Mutating a minibinder against the C. elegans Growth arrest-specific protein 1 homolog

Target, the Caenorhabditis elegans Growth arrest-specific protein 1 homolog (possibly one domain of it): QEASEACTKALTDCENDLECQNRLAPLMAACSTNTCQPQCRSAVLNVYQNKLGRILLRSDATCIPGRDELRTCNFLPAESTVHCSLGKLACEGDLQCNSKFGVFMSECEADAARGACTDKCKTLLNQTIETSVGSVFSNCTCTARDDQLCTNLKDNLLGVCLKNTPGVTLSPSDNSITDAPGGNDLAD

Starting minibinder, 68 residues: MMTREEFKQAVLEALRRMRRKNKKMHFQMMREIEESPKGTKEQLREVIAEYERRMAQFDQMIEFVENQ

A model of the two together, with the target as the first chain:
């Protein structure tokens, strides 16, 4: 309920910086409806692109009036599972993660859009996930139903490559299916 | 738990605080242009105009939140 000193300092720093303030003010206005609307989500991601904005939002956020909405939308990573779009931005701001993710995107995005993920692409994504920042891609989430950018990233890119084995078709049932790998038969 | 009115007022206070900081910077630029060489004044006029646009944007955001 009371704002921490760390959050208050970060807020003051952002408000005193013209670039950070330009991003923060739209967040304050757009995240005032408690409904996690696209305008709020876009404004939050825009704040995360600024260094001082990241410091503010990665604090405990106790000084931000829209904190509960941000938490519900998964934009407060210290307190919830990370929103996949936020994870992507965090990765892009980290030299190690961005390098690995960039290669993954360059090699694999088109195939993933078709539902395919080669062993090479699974390796490239795993290398991204093995970076400190990139580990978020293993379990990031999308809360809002209309968040198509997030769900495309989660389901149609990351999820395609995080599924078990490309080239092996599994039945809907893990135990009986038609296509279970392995097994004493040819279920592999 | 914050009521809707308390939440609204907290947002408005943050927006008004930022607007006050922009007004302070605008005032400082207005003082600086009076002392500046002729060639620099055009650049400062652009900066002053930008702060005026920003204050108008804050006014629009504040009005939006007030009408929530």
């Amino acid at each position: 309920q009371e704002a921490s000193e760390a959050c208050t300092k970060a807020l003051t720093d952002c408000e005193n910086d013209l670039e950070c303030q330009n991003r923060l003010a739209p967040l304050m206005a757009a995240c005032s409806t408690n409904t996690c609307q696209p305008q709020c989500r876009s404004a939050v991601l825009n704040v995360y692109q600024n260094k001082l904005g990241r410091i503010l939002l990665r604090s405990d956020a106790t000084c931000i009036p829209g904190r509960d909405e941000l938490r519900t939308c998964n934009f407060l990573p210290a307190e919830s599972t990370v929103h996949c779009s936020l994870g992507k931005l965090a990765c892009e701001g980290d030299l190690q993660c961005n390098s690995k993710f960039g290669v993954f995107m360059s090699e694999c995005e088109a195939d993933a859009a078709r539902g395919a993920c080669t062993d090479k692409c699974k390796t490239l994504l795993n290398q991204t996930i093995e970076t400190s920042v990139g580990s978020v891609f293993s379990n990031c989430t999308c809360t809002a139903r209309d968040d198509q950018l997030c769900t495309n990233l989660k389901d149609n890119l990351l999820g395609v490559c995080l599924k078990n084995t490309p080239g092996v078709t599994l039945s809907p049932s893990d135990n009986s299916i038609t296509d279970a790998p392995g097994g004493n038969d040819l279920a592999d | 738990m914050m009521t809707r009115e308390e939440f609204k007022q907290a947002v408005l206070e943050a927006l008004r605080r930022m607007r006050r900081k922009n007004k302070k910077m605008h005032f400082q630029m207005m003082r600086e242009i009076e002392e500046s060489p002729k060639g620099t004044k055009e650049q400062l006029r652009e900066v002053i105009a930008e702060y005026e646009r920003r204050m108008a944007q804050f006014d629009q955001m504040i009005e939006f939140v007030e009408n929530q």

The site centered on a helical stretch of the target, with polar Glu15, Asn16, Gln21 and Asn22 alongside nonpolar Leu18, Leu24, Ala25, Pro26, Met28 and Ala29. Target loops added Ser32, Pro65 and Gly66. The binder's first helix ran from those loops to Glu15, while its second lay along the target from Leu18 to Ala29. All structures and binding changes here were computed, not measured.

1. The first mutation was K21S. Binder Lys21, in the first helix, had formed a salt bridge with target Glu15 and a hydrogen bond with Asn16. The mutant was predicted to bind worse, so the starting sequence remained the working design. Ser21 only grazed target Gln21, and was probably too short to replace either interaction, besides lacking the charge.

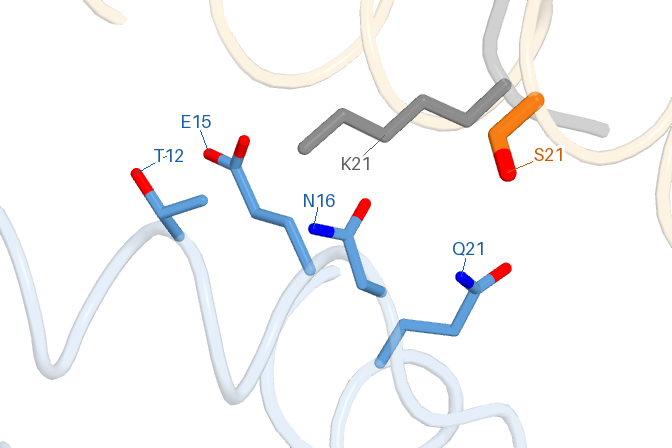
K21S is shown with the old side chain in gray, the new one in orange, and target Thr12, Glu15, Asn16 and Gln21 in blue. Each close-up shows one of several predicted models, with close polar atoms joined by dashes; the text goes by what most predictions agree on, which may be fewer bonds.

2. F7K replaced a first-helix ring that had rested against target Ser32, Pro65 and Gly66. This mutant scored far above the start and became the working design. Lys7 formed a salt bridge with target Asp68. The gain could have come from that charge pair, from removing a bulky ring beside the loops, or from both.

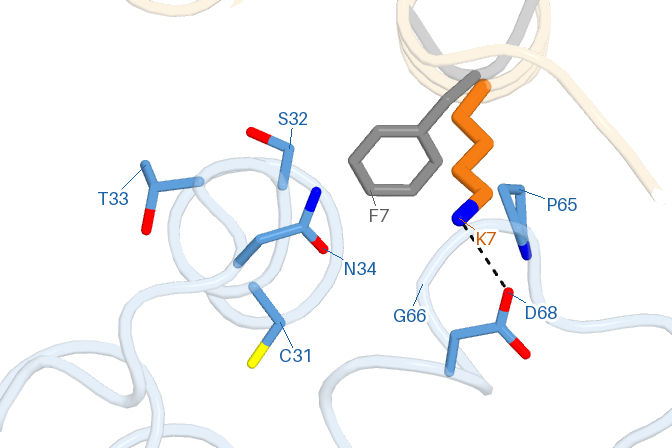
F7K is shown near target Ser32, Pro65, Gly66 and Asp68.

3. K7R and M61L came together. Binder Lys7 had paired with target Asp68, and Met61, in the second helix, had covered target Ala25, Pro26 and Ala29. Predicted binding was about the same, and neither mutation was kept. Arg7 hydrogen-bonded to the backbone of target Ser32 and leaned on Pro65, while Leu61 contacted target Ala25. The new contacts may have offset those lost.

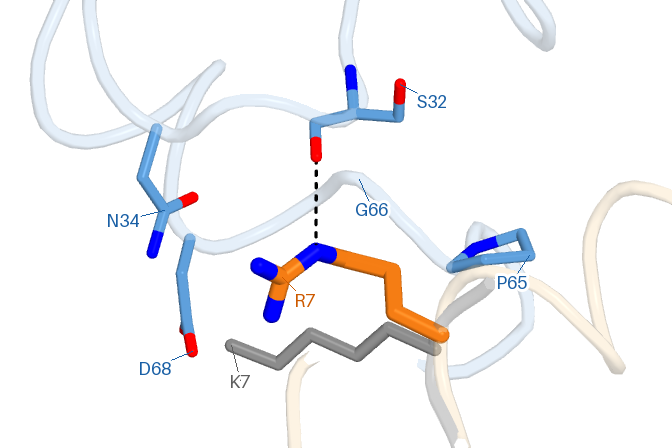
K7R is shown with target Ser32, Pro65 and Asp68.

4. F58T changed a second-helix residue that had lain against target Gln21 and Ala25. It underperformed the working design in silico and was dropped. Thr58 made no lasting target contact, and binder Arg54 lost its hydrogen bond to target Asn22. A small, polar, beta-branched residue probably filled this space poorly and suited the helix less well.

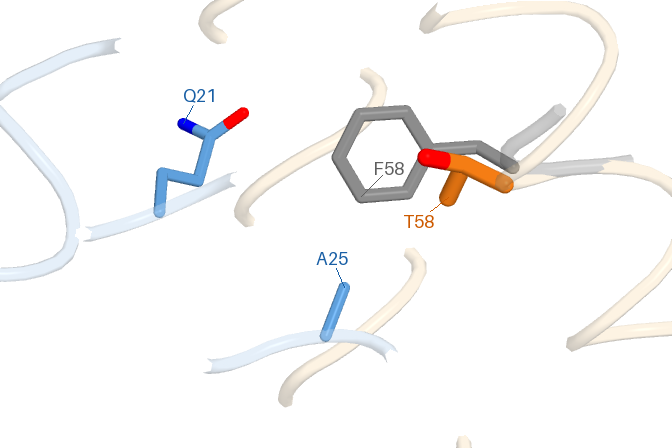
F58T is shown beside target Gln21 and Ala25.

5. M61I altered the methionine lying across target Ala25, Pro26 and Ala29. The mutant scored about level with the working design, which stayed as it was. Ile61 only brushed the two alanines, suggesting that close packing at this position contributed little.

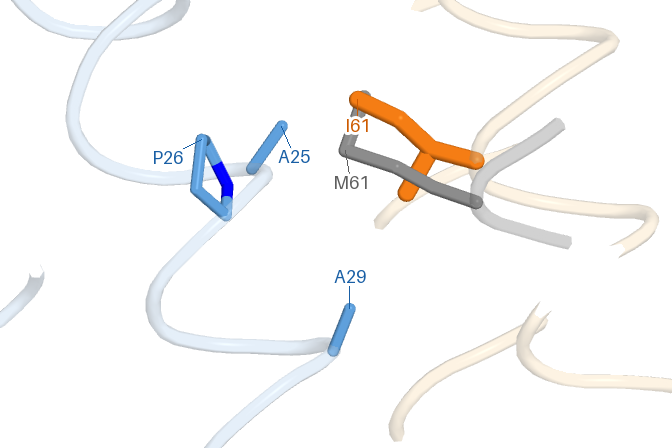
M61I is shown over target Ala25, Pro26 and Ala29.

6. V11M and R17N both fell in the first helix, where Val11 had contacted target Met28 and Pro65, and Arg17 had formed a salt bridge with target Glu15. The pair was predicted to bind far worse and was discarded. Met11 kept valine's contacts and reached target Cys31 and Ser32, but Asn17 had no stable partner, and binder Arg54 lost its hydrogen bond to target Asn22. The missing salt bridge, crowding by methionine, or both could have been responsible.

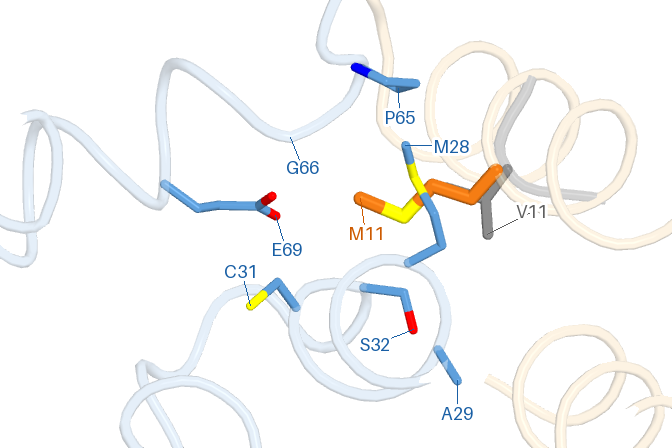
V11M is shown among target Met28, Cys31, Ser32 and Pro65.

7. K7L removed the lysine paired with target Asp68, and Q60A trimmed a second-helix glutamine with no regular target contact. The mutant performed much like the working design in silico and was not adopted. Leu7 sat against target Ser32 and Pro65, while Ala60 stayed off the interface. The salt bridge therefore looked dispensable, and the earlier gain may have owed more to losing phenylalanine.

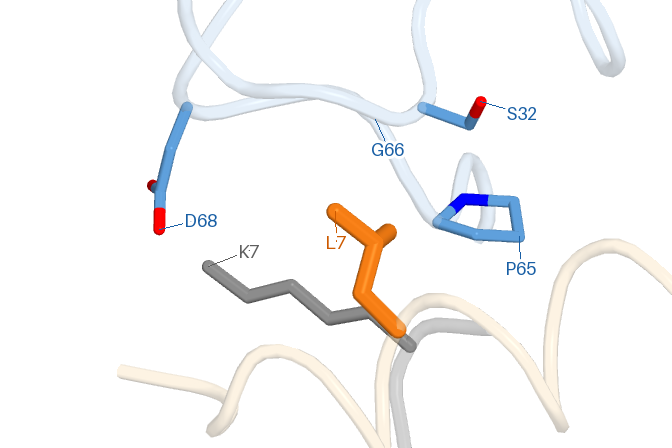
K7L is shown next to target Ser32, Pro65, Gly66 and Asp68.

8. M18Y put an aromatic ring in the first helix, where methionine had touched target Glu15, Gln21 and Ala25. It scored below the working design, so Met18 stayed. Tyr18 retained those contacts, reached target Leu24 and hydrogen-bonded to Glu15. Other contacts appeared elsewhere, but binder Ala10 left target Pro65, and binder Arg54 lost its bond to target Asn22. The rigid ring may have shifted how the binder sat, at a cost its new contacts did not repay.

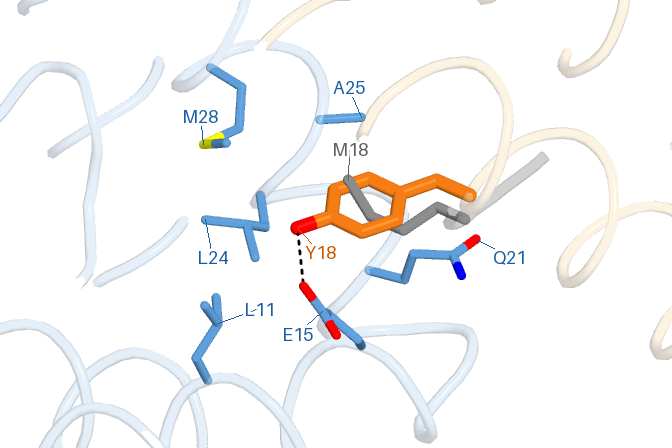
M18Y is shown with target Glu15, Gln21, Leu24 and Ala25.

9. F58L and M61Y changed neighboring turns of the second helix. Phe58 had touched target Gln21 and Ala25, and Met61 had spanned target Ala25, Pro26 and Ala29. This mutant outperformed the working design in silico and replaced it, carrying K7 forward with both new mutations. Leu58 only skimmed phenylalanine's partners, and Tyr61 covered the same patch as methionine. Binder Met18, Lys21 and Arg54 gained packing against target Leu24, Glu15 and Asn22, respectively. The helices may have settled more favorably, though neither mutation could be credited alone.

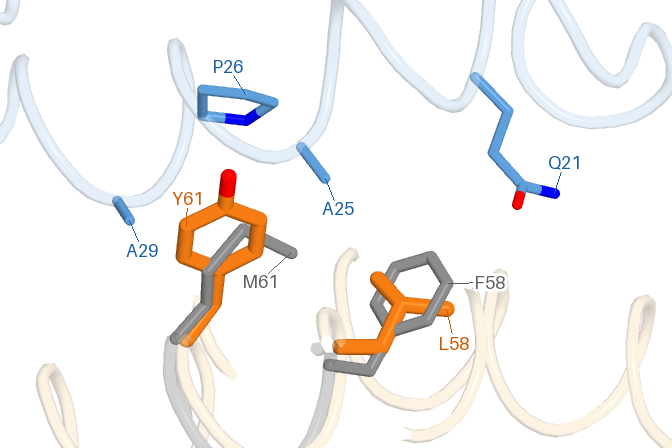
M61Y and F58L are shown against target Gln21, Ala25, Pro26 and Ala29.

10. N22Y was paired with Y51N. Binder Asn22, in the first helix, had hydrogen-bonded to target Gln21, and Tyr51, in the second, had rested on target Leu18. Predicted binding was worse, and both were set aside. Tyr22 reached target Leu18 and hydrogen-bonded to target Asn22, while Asn51 lost touch with the target. Binder Ala14 left target Met28, and Lys7, which lay on the target loops in the working design, swung back to Asp68. The relocated tyrosine apparently could not replace the original arrangement.

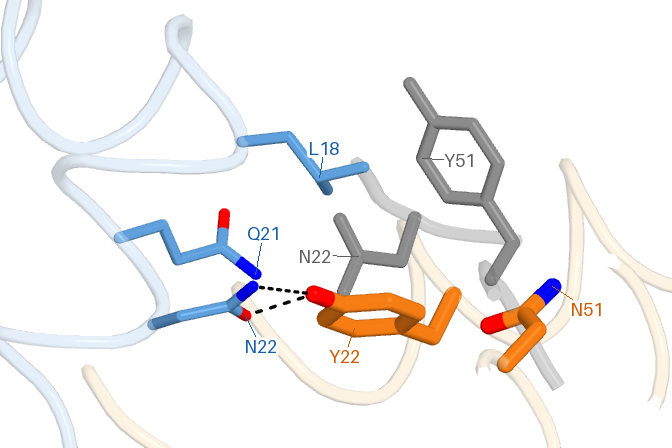
N22Y and Y51N are shown around target Leu18, Gln21 and Asn22.

11. V11M appeared again, now with E50I. Binder Val11 had sat on target Met28 and Pro65, while Glu50, in the second helix, had only grazed target Leu18. The mutant scored below the working design and was not kept. Met11 again extended to target Cys31 and Ser32, and Ile50 remained marginal. Binder Arg17 and Arg54 lost packing against target Glu15 and Leu18, respectively. Two setbacks involving Met11 suggested it was too long, although it was never tested alone.

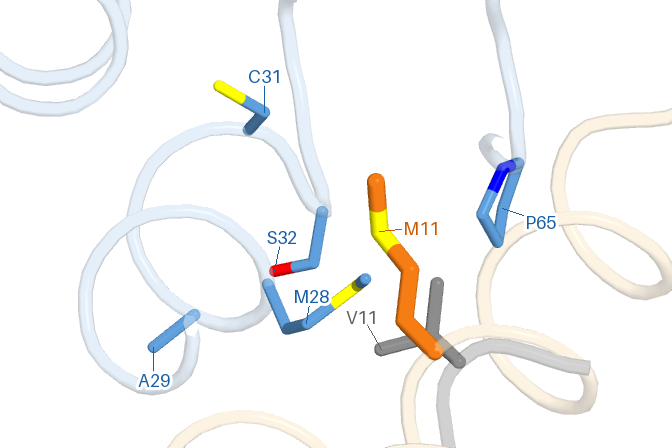
V11M is shown beside target Met28, Ala29, Cys31, Ser32 and Pro65.

12. V11T and Y61L changed the valine on target Met28 and Pro65 and the tyrosine on target Ala25, Pro26 and Ala29. Predicted binding hardly moved, so the working design stood. Thr11 held only Met28, Leu61 kept tyrosine's partners, and binder Lys7 came off target Ser32 and Pro65. Threonine is close to valine in shape, so size may have mattered more than polarity at position 11.

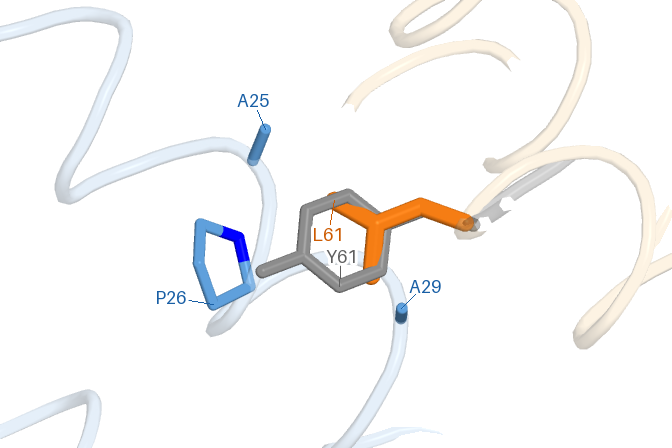
Y61L is shown over target Ala25, Pro26 and Ala29.

13. Y61M restored methionine over target Ala25, Pro26 and Ala29, while E63A changed a second-helix residue with no persistent target contact. The mutant roughly tied with the working design in silico and was not retained. Met61 covered the same patch, and Ala63 stayed clear of the target. Tyrosine thus seemed unnecessary, pointing tentatively to F58L as the source of the gain in mutant 9.

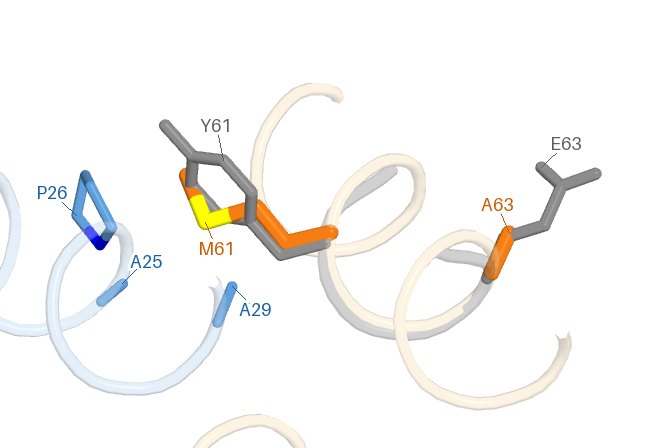
Y61M and E63A are shown with target Ala25, Pro26 and Ala29.

14. K7L was combined with Y61L. Binder Lys7 had lain against target Ser32 and Pro65, and Tyr61 against target Ala25, Pro26 and Ala29. The mutant scored slightly above the working design and took its place. Both leucines kept their predecessors' contacts, and binder Met18 additionally reached target Met28. Such similar contacts did not clearly explain the small gain.

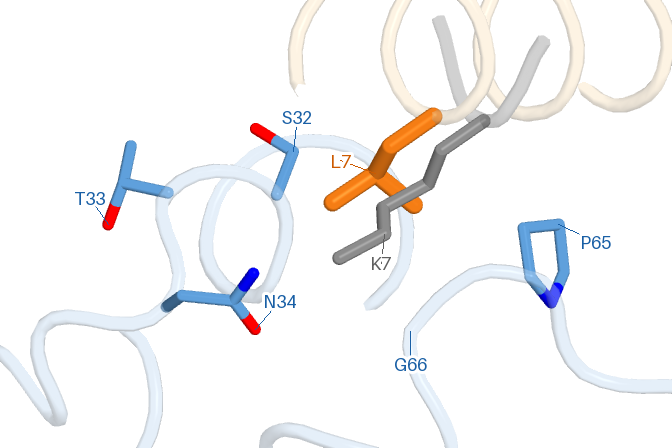
K7L is shown near target Ser32, Thr33, Asn34, Pro65 and Gly66.

The best design overall was mutant 14: MMTREELKQAVLEALRRMRRKNKKMHFQMMREIEESPKGTKEQLREVIAEYERRMAQLDQLIEFVENQ

It differed from the start by F7L, F58L and M61L, was predicted to bind far better, and had a confidently modelled interface.

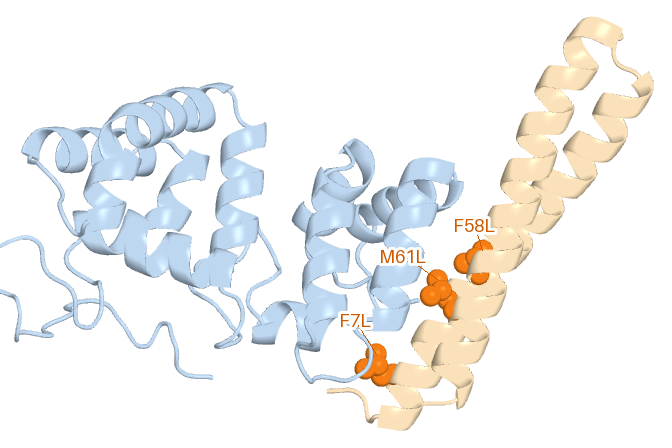
The final complex is shown with the target in pale blue, the binder in pale orange, and side chains that differ from the start as orange spheres.

For this target, the predictions favored long, positive side chains at binder positions 17 and 21, facing target Glu15, with the cleaner evidence for Lys21. In the nonpolar center, binder Ala10, Val11, Ala14, Leu15 and a flexible Met18 covered target Pro65, Met28, Ala25 and Leu24. Binder Asn22 bonded to target Gln21, and binder Tyr51 and Arg54 covered target Leu18. Position 7 accepted leucine, lysine or arginine, position 58 appeared to suit leucine, and position 61 tolerated methionine, isoleucine, leucine or tyrosine.

The predictions disfavored binder Phe7, Tyr18, Ser21 and Thr58. Met11, Asn17 and the Tyr22/Asn51 pair were also suspect, though seen only in double mutants. Overall, they favored keeping the charge pairs at target Glu15 and using moderately sized side chains nearby, since extra bulk could add contacts without improving predicted binding.